Client: The target is a SnoaL-like domain-containing protein from Bacteroidota.

Target sequence: MTNDKFRIVFEKYLDAFAKESPAEQEQLLNSSVAEDVIFTNPGVDGRGRSSLLAHATGFQKKFPGGYFRVNWFRQQHGQLLSEWTQYDQQGQALFTAHSYGRLNEDGLLIHLAGFWADGAV

Starting minibinder: SGFADEARAFFERSDDPQAIIEVFRVVREQIDALRANPSPEGADYLRRLEEAIRAAQRRLFELGGDSRPA

This is the structural model for those sequences.
């Protein structure tokens, strides 16, 4: 998979959190993460695309109209490292974080790990 | 100066992300204004506003961290 395709898949994953309807979120996750994806961040340690869909739905309930933008993206050997910023509906930058990801041979994310510290800006 | 302390206390106790974001925006506007016209007299107040912003970010993480992307 080319570098552009890895970034596109990761951005689809992030965009799933920005959609208001669970059906749109599910469509994006179906094309970006594996059914048995492992995902972790400081507050969660979960598994499965359906569990990840529930997280994305929960995000829109807590942050209506919120979205994410990639600041930089690197990849090597089927692994990615990225920095992204969370924005509110009006475009206010709220939070910046980092993700590690690993893709399978079909180009879907099979492992996602989010990293941030208290007060990261 | 009282505003920065009140904002920080609100951020640390609020359970409402939208209310936090609204106050965050007001604090951000004041930070932007102070950075656009820096002075020795405003430096401590700016530092306290920046600390309030970090408190807001921590609280938003606590309230929504398990709902964010990995």
């Amino acid at each position: 998979m080319t570098n552009d395709k890895f970034r596109i898949v990761f951005e689809k994953y992030l965009d799933a959190f920005a959609k208001e309807s669970p059906a749109e979120q599910e469509q994006l996750l179906n094309s970006s993460v594996a059914e048995d994806v492992i995902f972790t961040n400081p507050g969660v340690d979960g598994r499965g695309r359906s569990s990840l869909l529930a997280h994305a739905t929960g995000f829109q309930k807590k942050f209506p109209g919120g979205y994410f933008r990639v600041n930089w993206f690197r990849q090597q050997h089927g692994q990615l490292l990225s920095e992204w910023t969370q924005y509110d509906q009006q475009g206010q930058a709220l939070f910046t974080a980092h993700s590690y990801g690993r893709l399978n041979e079909d180009g879907l994310l099979i492992h996602l790990a989010g990293f941030w510290a208290d007060g990261a800006v | 100066s009282g505003f920065a302390d009140e904002a920080r206390a609100f951020f640390e106790r609020s359970d409402d992300p939208q209310a936090i974001i609204e106050v965050f925006r007001v604090v951000r506007e004041q930070i932007d204004a102070l950075r656009a016209n820096p002075s020795p007299e405003g430096a401590d107040y700016l530092r306290r506003l920046e600390e309030a912003i970090r408190a807001a970010q921590r609280r938003l993480f606590e309230l929504g961290g398990d709902s964010r992307p990995a």

Consultant: Every structure and binding outcome here is a prediction, with no measurement behind it.

Client: Binder Pro17, in helix 2, grazes target Lys62 and Phe63. Is Pro17Val enhancing, neutral or detrimental?

Consultant: Neutral, as predicted. Valine packs against both residues, but to no clear benefit, so the parent sequence stays.

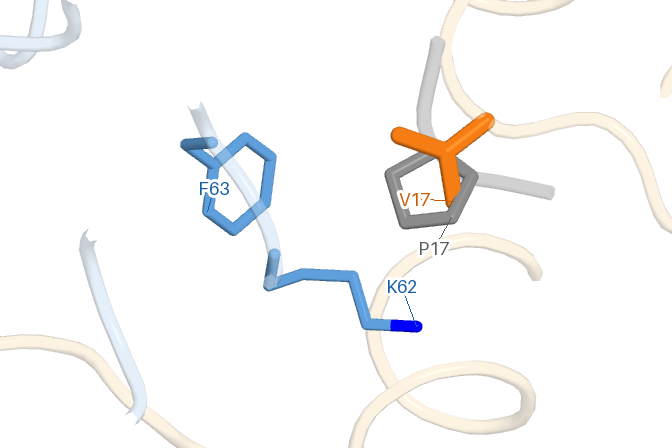
Pro17Val beside target Lys62 and Phe63, with the old side chain gray, the new one orange and target residues blue. Here and below, any dashes link polar atoms that lie close in one sampled model; the text counts only contacts that most of the models share.

Client: What happens with Leu60Tyr/Asp66Ala? Leu60 rests on target Phe63, while Asp66 touches target Gly43 and hydrogen-bonds through its backbone to His55.

Consultant: Predicted binding gets weaker. The variant has no reliable pose, so neither change can be singled out.

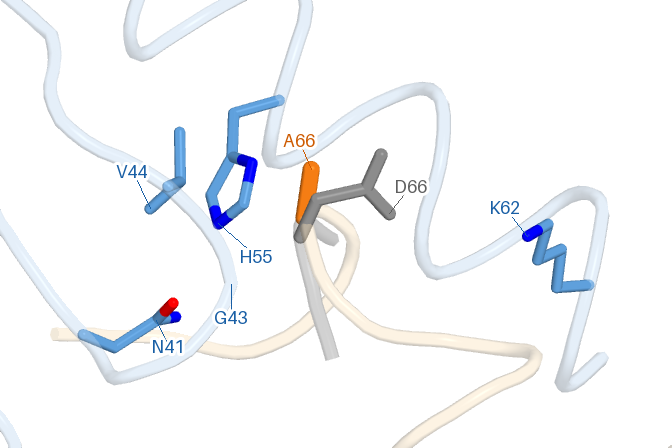
Asp66Ala with target Asn41, Gly43, Val44, His55 and Lys62.

Client: Arg68, in the binder's tail, hydrogen-bonds to target Asn41 and Gln86 and lies against Phe95 and Trp116. Does Arg68Ile gain or lose affinity?

Consultant: It gains a great deal in the model and becomes the parent sequence. Isoleucine keeps the backbone bond to Asn41 and the Phe95 contact, while binder Pro69 and Ala70 add backbone bonds to target Asn41 and Gly114. A compact hydrocarbon probably suits these aromatic surroundings better than a long, charged chain.

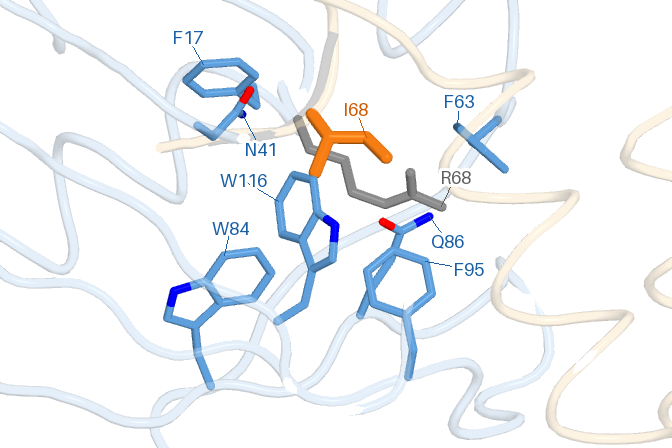
Arg68Ile with target Asn41, Gln86, Phe95 and Trp116.

Client: How would you classify Ser67Ala/Pro69Glu? Ser67 bonds to the backbone of target His55 and touches Gly58 and Phe59. Pro69 nestles among target Tyr13, Leu14, Phe17, Phe68 and Trp84 and has a backbone bond to Asn41.

Consultant: Strongly detrimental, by prediction. Ala67 keeps only Gly58, and Glu69 finds no lasting partner. A charge probably suits that hydrophobic pocket poorly, though losing the serine may also matter.

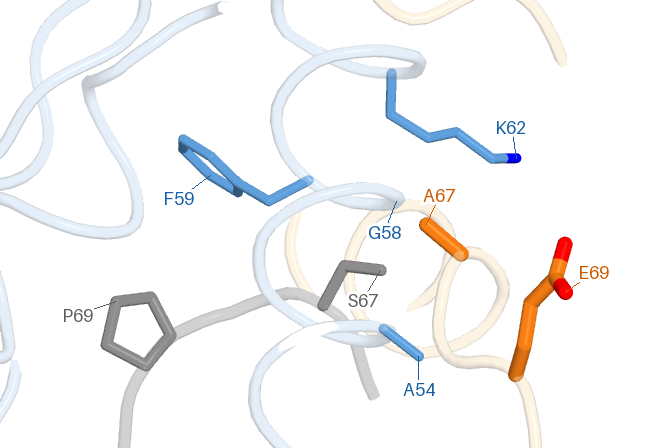
Ser67Ala/Pro69Glu near target Gly58, Phe59 and Lys62, with the old binder laid onto the new pose.

Client: And if that pocket proline alone changes, as Pro69Lys?

Consultant: Predicted binding gets much weaker. Lysine makes no stable contact, and binder Ile68 loses its bond to target Asn41. Proline's rigid, nonpolar ring likely both fills the pocket and shapes the tail.

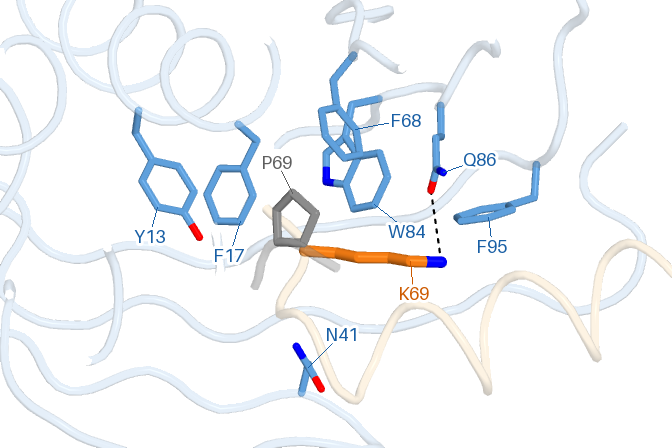
Pro69Lys with target Tyr13, Phe17, Phe68 and Trp84.

Client: Does Gly64Leu/Ala70Met gain or lose? Gly64 has a backbone bond to target Lys62. Ala70, the last residue, has backbone bonds to target Tyr13, Ser99 and Gly114 and touches Leu112.

Consultant: It loses heavily in the model. Leu64 packs against target Lys62 and Phe63, and Met70 reaches Phe39, Thr40 and His55, among others, but binder Leu60 leaves target Phe63. The added bulk may shift the binder, though either change could be responsible.

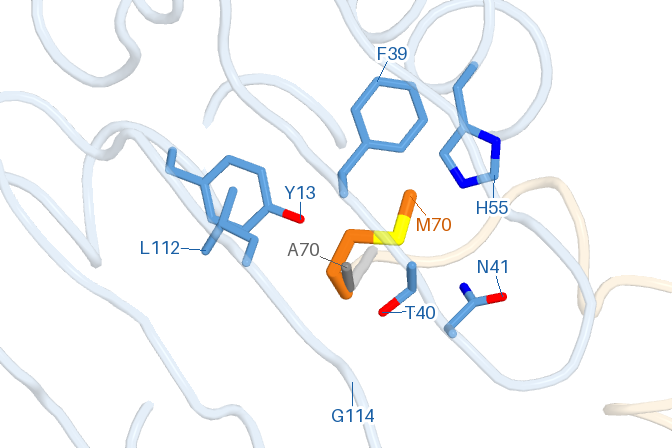
Ala70Met with target Tyr13, Phe39, Thr40, His55 and Leu112.

Client: Classify Phe24Ser/Ile68Phe. Phe24, in helix 2, lies on target Gln92 and Leu94; Ile68 has its backbone bond to target Asn41 and contacts Phe95.

Consultant: The prediction is strongly detrimental. Phe68 in the binder reaches more target aromatics, including Phe59, Phe63 and Trp116, but Ser24 only brushes Gln92. Uncovering Leu94 may be the cost, although the two effects cannot be separated.

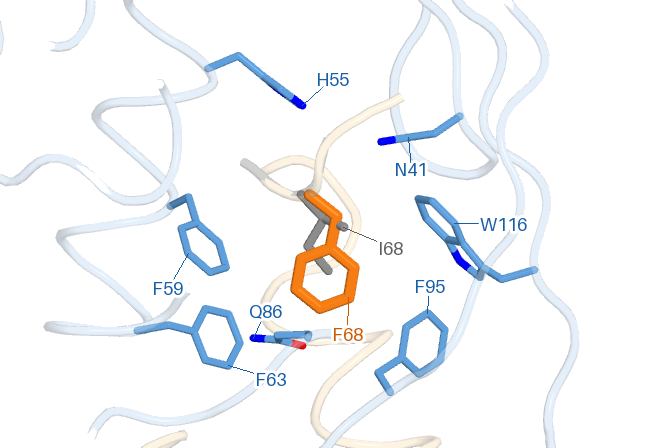
Ile68Phe with target Phe59, Phe63, Phe95 and Trp116.

Client: What happens with Phe24Ile/Leu60Gln? Phe24 covers target Gln92 and Leu94, and Leu60 meets target Phe63.

Consultant: Expected binding falls sharply, and no dependable pose emerges. Removing a ring and making a hydrophobic contact polar could each contribute.

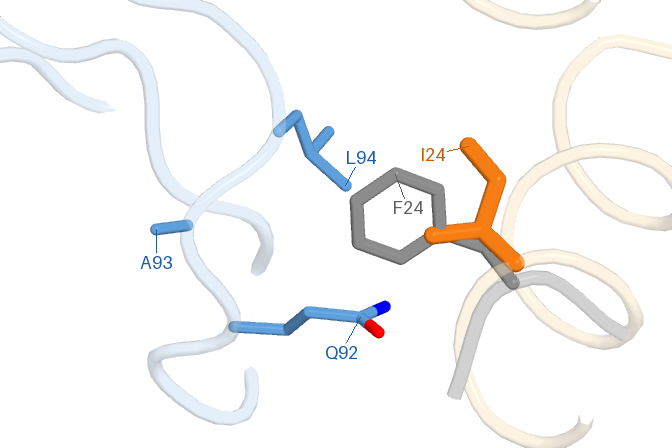
Phe24Ile with target Gln92, Ala93 and Leu94.

Client: In helix 3, Gln57 hydrogen-bonds to the backbone of target Leu94 and touches Phe95, while Arg58 has no regular partner. Does Gln57Asp/Arg58Tyr gain or lose?

Consultant: It loses a lot of predicted affinity, and its pose is uncertain. Aspartate is shorter and cannot donate glutamine's hydrogen bond, a plausible but unisolated cause.

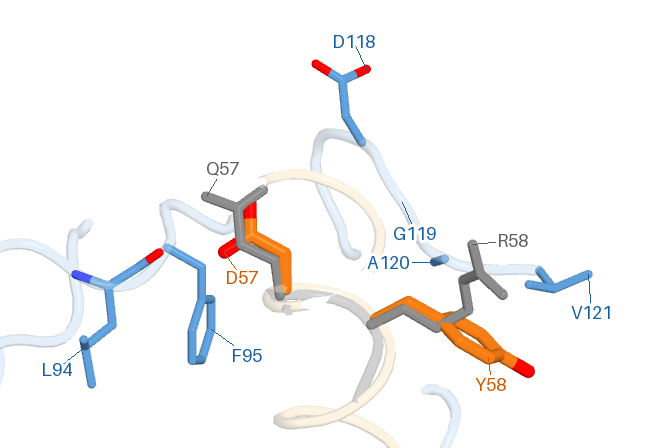
Gln57Asp/Arg58Tyr with target Leu94, Phe95 and Asp118.

Client: How does Ile21Phe/Gln57Phe rate? Ile21 sits against target Asp88 and Leu94, and Gln57 again starts on target Leu94 and Phe95.

Consultant: Strongly detrimental in the model, with no trustworthy pose. The rings may crowd the area around Leu94, and phenylalanine cannot replace glutamine's hydrogen bond.

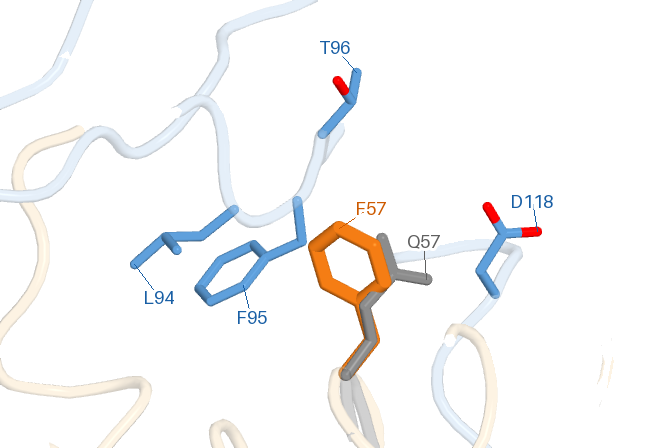
Gln57Phe near target Leu94 and Phe95, with the variant laid onto the earlier design's pose.

Client: What happens with Arg28Met/Ala55Val? Arg28 skims target Gln92, and Ala55 makes no consistent target contact.

Consultant: Predicted binding improves, and this becomes the parent sequence. Met28 packs against Gln92, binder Arg25 settles on target Gln90 and Gln92, and binder Gln18 meets target Pro64. Val55 still has no steady contact. Methionine may fit this loop better, or valine may help within the binder.

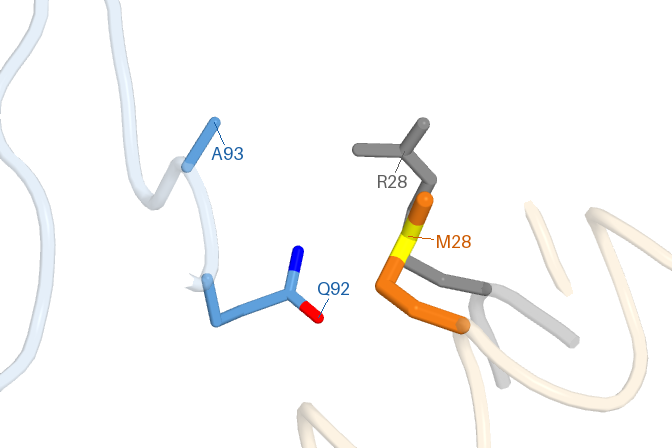
Arg28Met with target Gln92 and Ala93.

Client: Does Pro17Phe/Gln57Thr gain or lose? Pro17 is barely in reach of target Lys62 and Phe63, and Gln57 still bonds to target Leu94 and touches Phe95.

Consultant: It loses substantially, by prediction. Phe17 in the binder packs against Lys62 and Phe63, and Thr57 touches target Phe95 and Gly119, but the Leu94 bond disappears. So do the bonds from binder Gln18 and Leu63 to Lys62. Threonine may be too short, or the ring too intrusive.

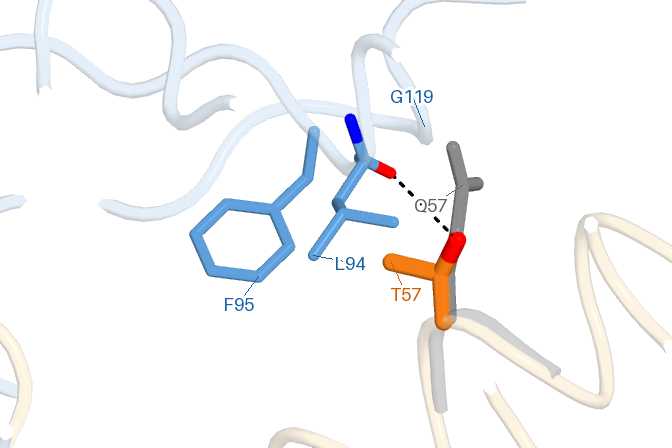
Gln57Thr with target Leu94, Phe95 and Gly119.

Client: Classify Ile21Leu/Ala70Leu. Ile21 contacts target Phe63, Asp88 and Leu94. Ala70 bonds to target Tyr13 and Ser99 and touches Leu112 and Ala113.

Consultant: Strongly detrimental, as computed. Leu21 keeps only Leu94. Leu70 retains both bonds and reaches target Phe39, Thr40 and Asn41. Poorer shape at position 21 or crowding at 70 could explain it.

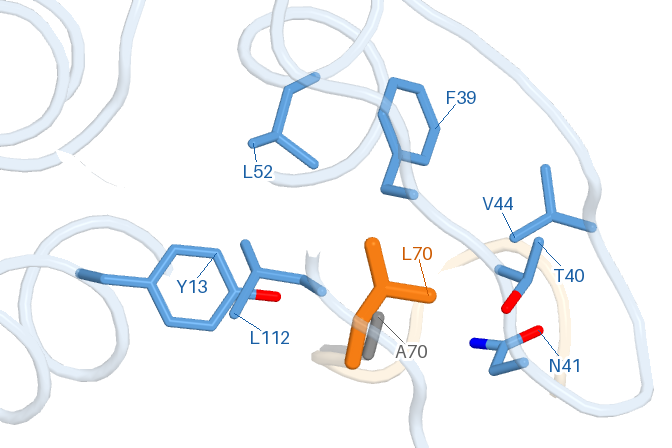
Ala70Leu with target Tyr13, Phe39, Thr40, Asn41 and Leu112.

Client: What happens with Pro69Thr, in the pocket lined by target Tyr13, Leu14, Phe17, Phe68 and Trp84?

Consultant: Modelled binding gets much weaker. Threonine touches only target Trp116, and binder Gly65 and Ile68 lose their backbone bonds to target Asn41. Even a small, uncharged replacement fares badly, suggesting that the ring itself matters.

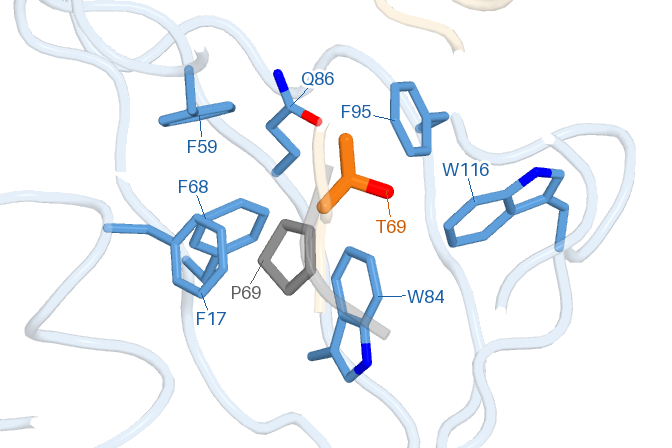
Pro69Thr with target Phe17, Phe68, Trp84 and Trp116.

Client: Does Phe24His gain or lose, given that Phe24 lies on target Gln92 and Leu94?

Consultant: It loses much of its predicted affinity. Histidine hydrogen-bonds to Gln92 but gives up Leu94, and binder Met28 comes off Gln92. As the serine and isoleucine variants also hint, this spot seems to need a large, nonpolar ring.

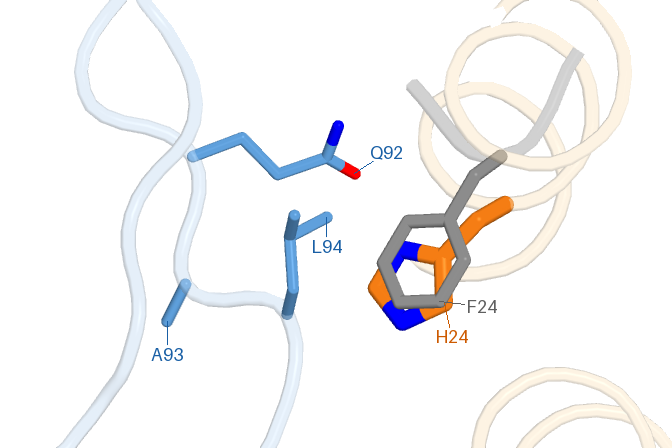
Phe24His with target Gln92, Ala93 and Leu94.

Client: How would you classify Phe61Leu/Gly65Ala? In helix 3, Phe61 rests on target Phe95 and Trp116, and Gly65 has a backbone bond to target Asn41.

Consultant: Enhancing, in the model, so both changes are carried forward. Leu61 and Ala65 keep those same partners, so the contacts explain little. Alanine may steady the end of the helix, or leucine may fit more comfortably.

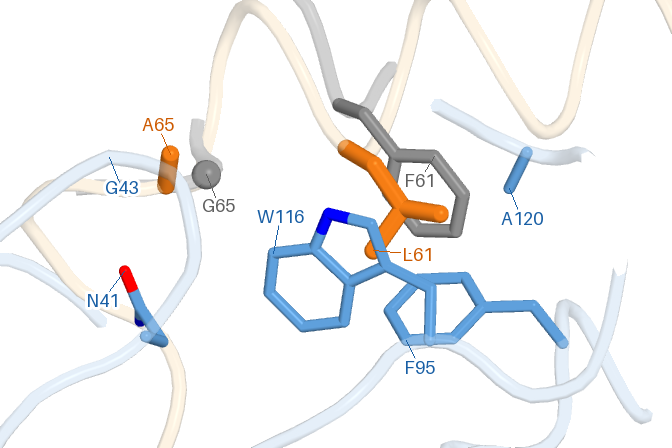
Phe61Leu/Gly65Ala with target Asn41, Phe95 and Trp116.

Client: Which design is best overall?

Consultant: That last variant, which carries Arg28Met/Ala55Val/Phe61Leu/Gly65Ala/Arg68Ile. It is predicted to bind far better than the starting design, with a confidently modelled interface.

Final sequence: SGFADEARAFFERSDDPQAIIEVFRVVMEQIDALRANPSPEGADYLRRLEEAIRVAQRRLLELGADSIPA

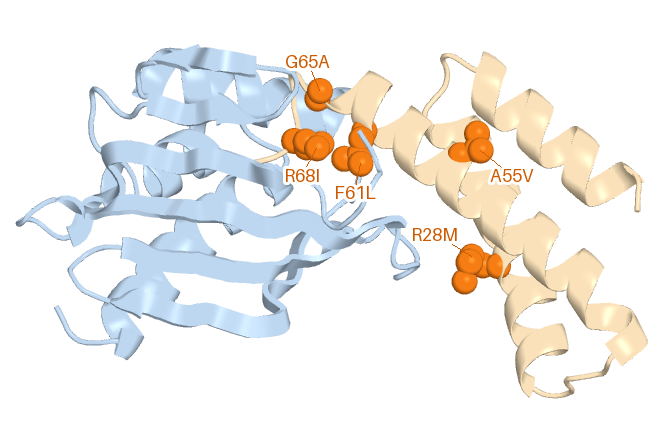
The final complex, with the target pale blue, the binder pale orange and side chains that differ from the start as orange spheres.

Client: What does this target want from a binder?

Consultant: The predictions favor a tail that fits its aromatic pocket closely. That means proline at binder position 69, against target Tyr13, Phe17 and Trp84, and a compact hydrophobe such as isoleucine at 68, beside target Phe95 and Trp116. Ala70 ends the tail with backbone bonds to target Tyr13, Ser99 and Gly114.

On the helices, they favor Phe24 over target Leu94, with Ile21 alongside, Gln57 bonding to that leucine's backbone, and Arg25 in a salt bridge with target Asp88. Met28, Val55, Leu61 and Ala65 are favored too, but only as the pairs in which they arrived.

The clearest things to avoid are charged or polar replacements for Pro69 and a polar ring at 24. Enlarging Ala70 or replacing Ile21, Leu60 or Gln57 also looks risky, though those changes always came with another. Extra contacts alone do not ensure better predicted binding.